Q: The target is a bacterial lactoylglutathione lyase-like lyase, and the starting design is an 89-residue minibinder.

Target: MLVIPPRERDANRTENHRIQTPEGGNMLDHLSIPVSDLHRSRRFYEQALKPLGYEQVKDMKFAVSFGVLMGYGLSSDPGGEFWIFQGEVTSRPPVHFAFSAESRAEVDAFFAAAVAAGGEDNGQPGVRAQYHPDYYAAFVRDPDGYNIEAVFHRAP

Starting design: SKGLSPEEAAALAKVLEPLVKRMLRAMKNGDEDEVREAAEKILKATGGSRSMASMLRIFREHHGEEISKLDDAELDELAKDFVAEYLKN

Computed backbone of the complex, before any changes:
């Protein structure tokens, strides 16, 4: 398929503001989870999510948020896509969620950073062909036992 | 950054701090109509800021019990810290 490059004038206008993608509106906008010890979990997620491009966005008395700021055009009003808040960890079955990675190397780095930060190995980086042939993921339990994942869906 | 000068940020803080404290006190008192009204004024004062909406949501959805335990001086400090965090880069 022929990709029509943006003209220099059009590209300059686009780059002077926010780079916009044509995705649909069906993405999960944000997630909030309770953690039993906010300071402990903040330290864990600061380290674990850094290889995936996440940074702390908001630091409030009872809650902290993380989000991906670099390369996506957020400039002046970030709230964060992933929130942890001080609260009771529910007795319901463990909640599972996954962070999108941009490469297999990011999945590997997520696993190493999360385990180094005190997370528990719950599935080393590798192909999960039972999901699909290129599904590459790693799983770690966070300080409260949440099953967290980083996943990359494309061929290497 | 919100794209505000230090003077504009300070002026906005003077507007927001009493509104946030008003919302927090209403939460403590269980006055849901007042919580909603104060939150609407906060969002209007920030031009419908997405980050402000996120910060208000986390408190309203998850921290009513923690807020109910705070005395007036602690509510005042929380309101100031909340606004300072909103205005931070």
């Amino acid at each position: 398929m022929l990709v029509i490059p943006p003209r220099e004038r059009d590209a300059n206008r686009t780059e002077n503001h926010r780079i916009q993608t044509p995705e649909g509106g069906n993405m999960l906008d944000h997630l909030s989870i309770p953690v039993s010890d906010l300071h402990r979990s903040r330290r864990f997620y600061e380290q674990a999510l850094k290889p995936l491009g996440y940074e702390q966005v908001k630091d409030m008395k009872f809650a902290v948020s993380f989000g991906v700021l670099m390369g996506y055009g957020l400039s002046s009003d970030p709230g964060g896509e992933f929130w942890i808040f001080q609260g009771e960890v529910t007795s319901r079955p463990p909640v599972h969620f996954a962070f999108s990675a941009e490469s297999r190397a990011e999945v590997d780095a997520f696993f190493a950073a999360a385990v180094a930060a005190g997370g528990e190995d719950n599935g080393q980086p590798g192909v999960r062909a039972q999901y699909h042939p290129d599904y590459y993921a790693a799983f770690v339990r966070d300080p409260d036992g949440y099953n967290i994942e980083a996943v990359f869906h494309r061929a290497p | 950054s919100k794209g505000l000068s230090p003077e504009e940020a300070a002026a906005l803080a003077k507007v927001l701090e009493p509104l946030v404290k008003r919302m927090l006190r209403a939460m403590k008192n269980g006055d849901e109509d007042e919580v909603r009204e104060a939150a609407e004024k906060i969002l209007k004062a920030t031009g419908g800021s997405r980050s402000m909406a996120s910060m208000l949501r986390i408190f309203r959805e998850h921290h009513g019990e923690e807020i109910s335990k705070l005395d007036d001086a602690e509510l005042d400090e929380l309101a100031k810290d909340f606004v300072a965090e909103y205005l931070k880069n």

How does the binder sit?

A: Every structure and effect here is a computed prediction, unconfirmed by experiment. The binder's third helix lays Met55, Ile58 and Phe59 against a hydrophobic patch formed by the target's Met60, Phe62, Ala63, Trp83 and Phe85. Binder Ser49, Arg50 and Ser51 hydrogen-bond to target Asp77 where that helix begins, while the fourth helix runs along target residues 58 to 61.

Q: What does p.Ile58Met/p.Phe59Met/p.Glu66Tyr do?

A: It ranks higher and becomes the incumbent. Binder Met58 keeps the isoleucine's partners and adds target Phe62, while Met59 and Tyr66 pack where their predecessors did. Flexible methionines may suit the patch, but no single mutation can take the credit.

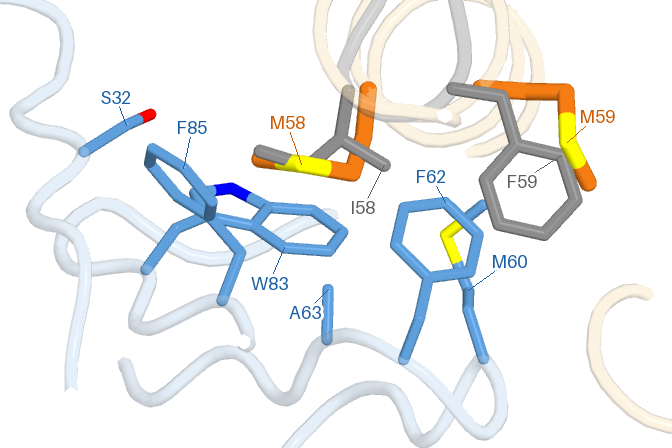
Binder p.Ile58Met/p.Phe59Met near target Met60, Phe62, Trp83 and Phe85, with old side chains gray, new ones orange and target residues blue. These views use one predicted model apiece and draw its polar contacts as dashes; a bond that most other predictions lack is treated as absent in the text.

Q: And p.Glu85Asp/p.Tyr86Leu?

A: This is a far poorer predicted binder. In the incumbent, Glu85 packs against target Lys58 and Asp59 and hydrogen-bonds with both, while Tyr86 only grazes the target. The shorter aspartate may fall short, but the model cannot place the variant reliably, so that is conjecture.

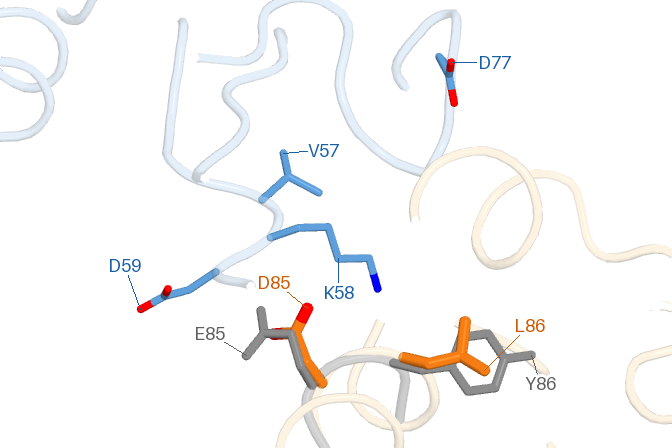
Binder p.Glu85Asp/p.Tyr86Leu beside target Lys58, Asp59 and Asp77.

Q: How does p.Met59Tyr/p.Glu85Met/p.Tyr86Lys fare?

A: It is much less likely to bind, by the model, and its placement is also uncertain. Methionine lacks the hydrogen-bonding carboxylate of binder Glu85, and Tyr59 brings a hydroxyl to a position that packs on target Met60 and Phe62. Any of the mutations could be responsible.

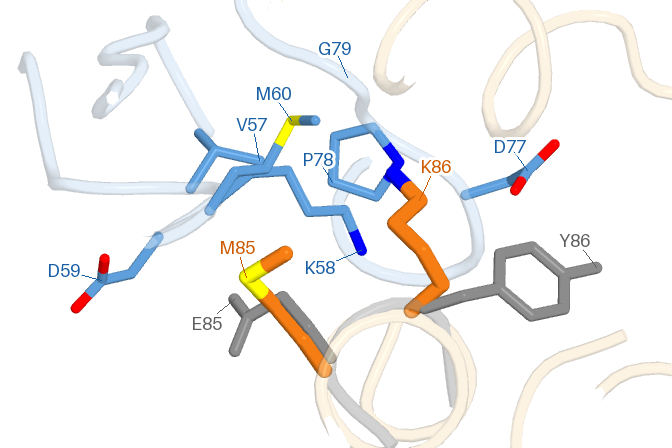
Binder p.Glu85Met/p.Tyr86Lys, overlaid on the incumbent's pose, near target Lys58, Asp59 and Asp77.

Q: What about p.Leu78Tyr?

A: It is predicted to stabilize the complex greatly, and it is the new incumbent. Binder Leu78 has no lasting contact, whereas tyrosine packs on target Lys61 and hydrogen-bonds to the backbone of Met60. Binder Tyr66 now meets that lysine too. The ring probably covers the lysine's nonpolar stem while the hydroxyl anchors the loop.

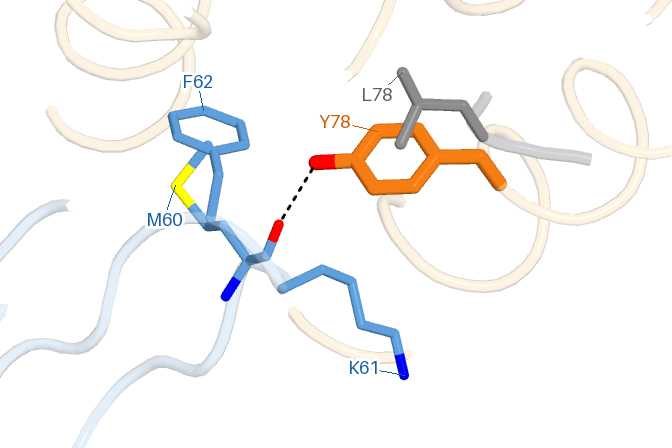
Binder p.Leu78Tyr beside target Met60, Lys61 and Phe62.

Q: What comes of p.Glu40Gln/p.Ser51Glu/p.Tyr78Phe?

A: The trial ranks lower. Binder residue 40 stays off the interface. Glu51 gives up the serine's hydrogen bonds to target Asp77 for a salt bridge with target Lys58. Binder Phe78 still packs on target Lys61 but has no hydroxyl for the Met60 backbone. Either loss could matter.

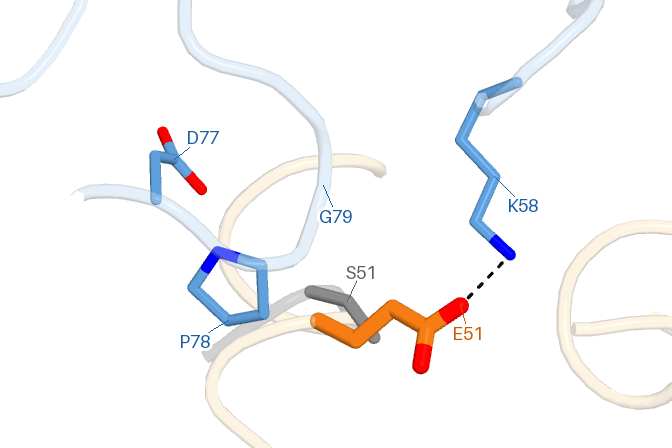
Binder p.Ser51Glu near target Lys58, Asp77 and Pro78.

Q: And p.Ser1Asn/p.Ser51Met?

A: The pair is predicted to destabilize the complex. Binder residue 1 has little contact to lose. Met51 packs on target Lys58 and Pro78, but binder residues 49 to 51 lose their hydrogen bonds to target Asp77. A new one from binder Ser54 apparently does not compensate.

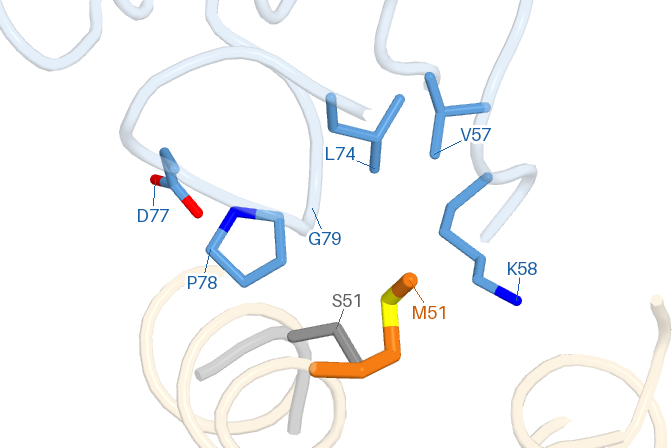
Binder p.Ser51Met near target Lys58, Asp77 and Pro78.

Q: What happens with p.Ser51Thr alone?

A: It gives a poorer predicted binder. Threonine still hydrogen-bonds to target Asp77, even adding a backbone-to-backbone bond, but no longer packs against it. The extra methyl may spoil a close fit, though the contacts do not fully explain the drop.

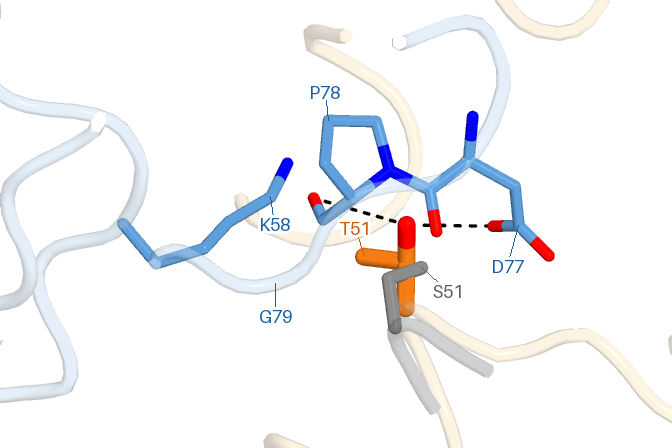
Binder p.Ser51Thr beside target Asp77, Pro78 and Gly79.

Q: How about p.Arg50Gly/p.Tyr78Leu?

A: It ranks far lower. Binder Leu78 only brushes target Lys61, undoing the tyrosine's packing and hydrogen bond. With Gly50, binder residues 49 to 51 also release their hydrogen bonds to target Asp77, although Ser54 and Arg57 engage it instead. Both changes plausibly contribute.

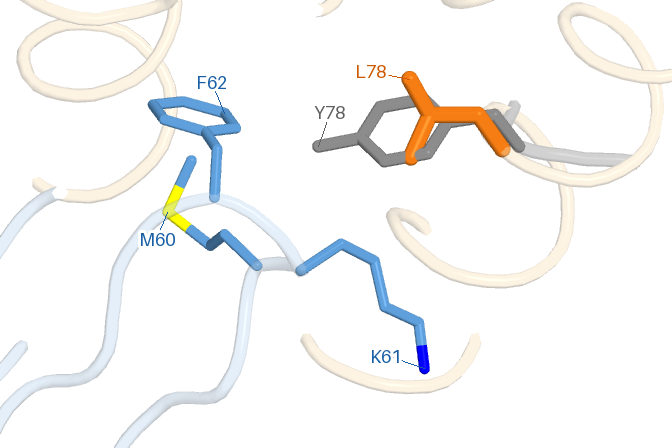
Binder p.Tyr78Leu beside target Met60, Lys61 and Phe62.

Q: What does p.Lys2Ala/p.Met58Leu do?

A: The variant is less likely to bind, by the model. Binder Ala2 removes a possible repulsion from target Lys58, but also the salt bridge to Asp77. Binder Leu58 keeps target Met60, Trp83 and Phe85 while losing Ala63. The two effects cannot be separated.

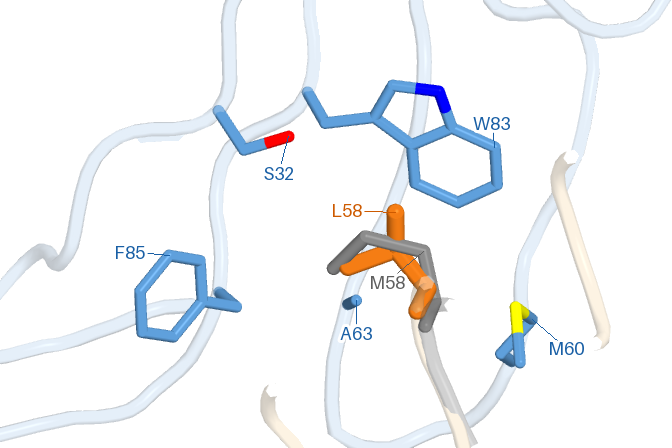
Binder p.Met58Leu among target Met60, Ala63, Trp83 and Phe85.

Q: And p.Arg57Glu/p.His63Gly?

A: This is a better predicted binder and takes over as the incumbent. Binder Arg57 rests against target His30, whereas Glu57 hydrogen-bonds to it, a natural pairing of carboxylate and imidazole. Binder Gly63 gives up most of the histidine's contact with target Phe62. Which mutation helps is unresolved.

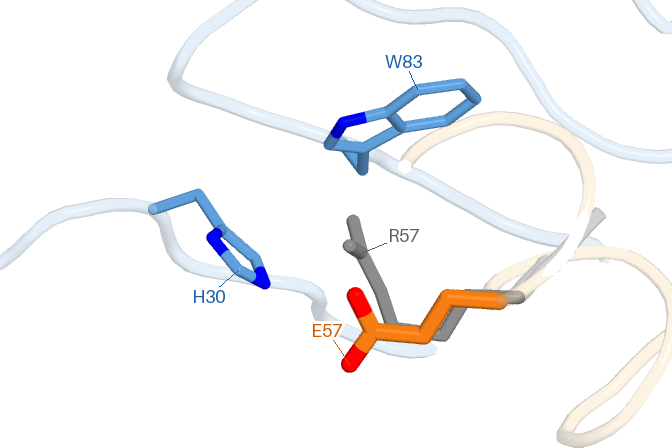
Binder p.Arg57Glu near target His30 and Trp83.

Q: What about p.Glu57Tyr/p.Met58Ile/p.Tyr66Glu?

A: Together they are predicted to destabilize the complex. Binder Tyr57 loses the bond to target His30, Ile58 loses target Ala63 and Phe85, and Glu66 no longer packs on target Lys61. The cost may be spread among them.

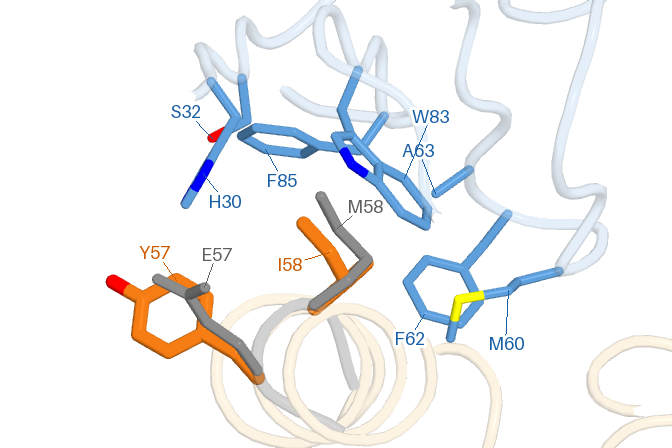
Binder p.Met58Ile/p.Glu57Tyr near target His30, Met60, Ala63 and Phe85.

Q: How does p.Ser54Asp/p.Lys88Glu compare?

A: It ranks about level, so the incumbent stays. Binder Asp54 exchanges a faint touch on target Trp83 for packing on Gly79, and Glu88 loses a marginal contact with target Lys58. Both positions seem peripheral.

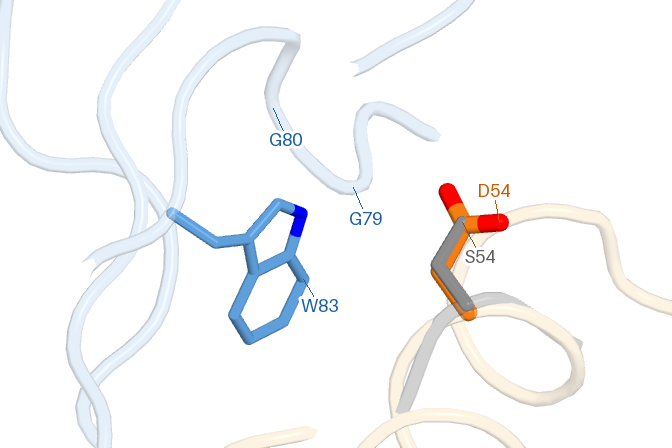
Binder p.Ser54Asp near target Gly79, Gly80 and Trp83.

Q: And p.Glu57Arg/p.Met58Ala?

A: Predicted binding is essentially unchanged, and the incumbent is kept. Binder Arg57 both hydrogen-bonds to target His30 and packs on it. Ala58 loses target Phe62, Ala63 and Phe85, while binder His62 gains target Ser32 and Phe62, perhaps compensating. Neither Glu57 nor Met58 appears indispensable.

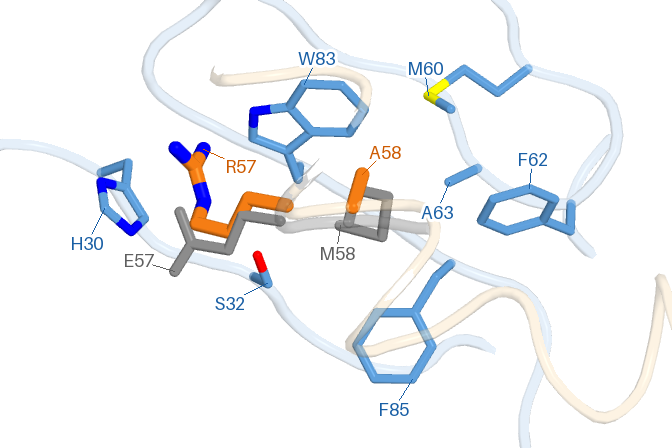
Binder p.Met58Ala/p.Glu57Arg near target His30, Ser32, Phe62 and Phe85.

Q: What comes of p.Ser51Tyr/p.Gly63Leu?

A: The model makes it far less likely to bind. Binder Tyr51 leaves target Asp77 for Lys58, and Leu63 packs on target Phe62 and Ala63. The binder shifts, and its Lys2 and Ser49 also lose target Asp77. Added bulk at either position may force the move.

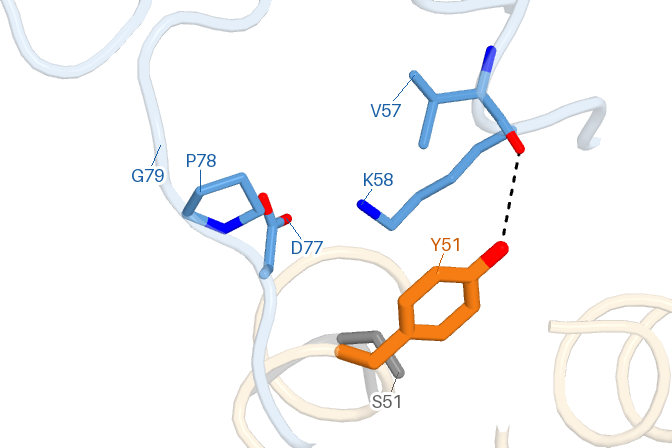
Binder p.Ser51Tyr near target Lys58, Asp77 and Pro78.

Q: What does p.Glu85Tyr do?

A: It ranks much lower. Tyrosine packs along target Val57 to Asp59 and makes backbone hydrogen bonds, but the bond with target Lys58 disappears. Binder Lys2 and Ser49 also lose target Asp77, suggesting that the ring fits only by disturbing contacts elsewhere.

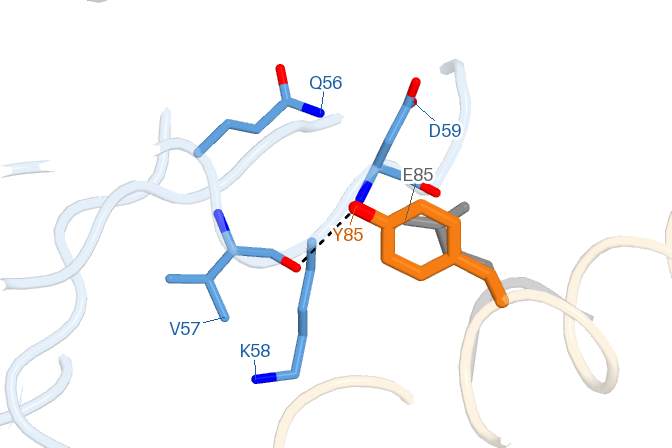
Binder p.Glu85Tyr beside target Val57, Lys58 and Asp59.

Q: Which design is best overall?

A: The incumbent, carrying p.Arg57Glu/p.Ile58Met/p.Phe59Met/p.His63Gly/p.Glu66Tyr/p.Leu78Tyr. It ranks far above the start, with a confidently predicted interface.

Final design: SKGLSPEEAAALAKVLEPLVKRMLRAMKNGDEDEVREAAEKILKATGGSRSMASMLEMMREHGGEYISKLDDAELDEYAKDFVAEYLKN

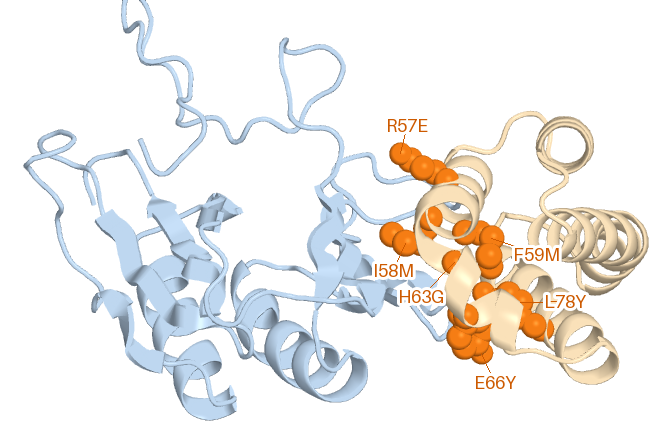
The final complex, with the target pale blue, the binder pale orange and side chains that differ from the start as orange spheres.

Q: What does this target want from a binder?

A: The predictions favor tyrosine at binder position 78, packed on target Lys61 and bonded to the Met60 backbone. They favor serine at binder 51 against target Asp77, and glutamate at binder 85 along target Lys58 and Asp59. Single mutations support all three choices.

With less certainty, they favor nonpolar side chains at binder 55, 58, 59 and 82 around target Met60, though 58 can be small in some settings. Tyrosine at binder 66 suits target Lys61 and Phe62, glutamate or arginine at binder 57 can hydrogen-bond to target His30, and glycine is accommodated at binder 63.

They disfavor enlarging binder Ser51, replacing Glu85 or Tyr78, and trading the hydrogen bonds around target Asp77 for extra packing.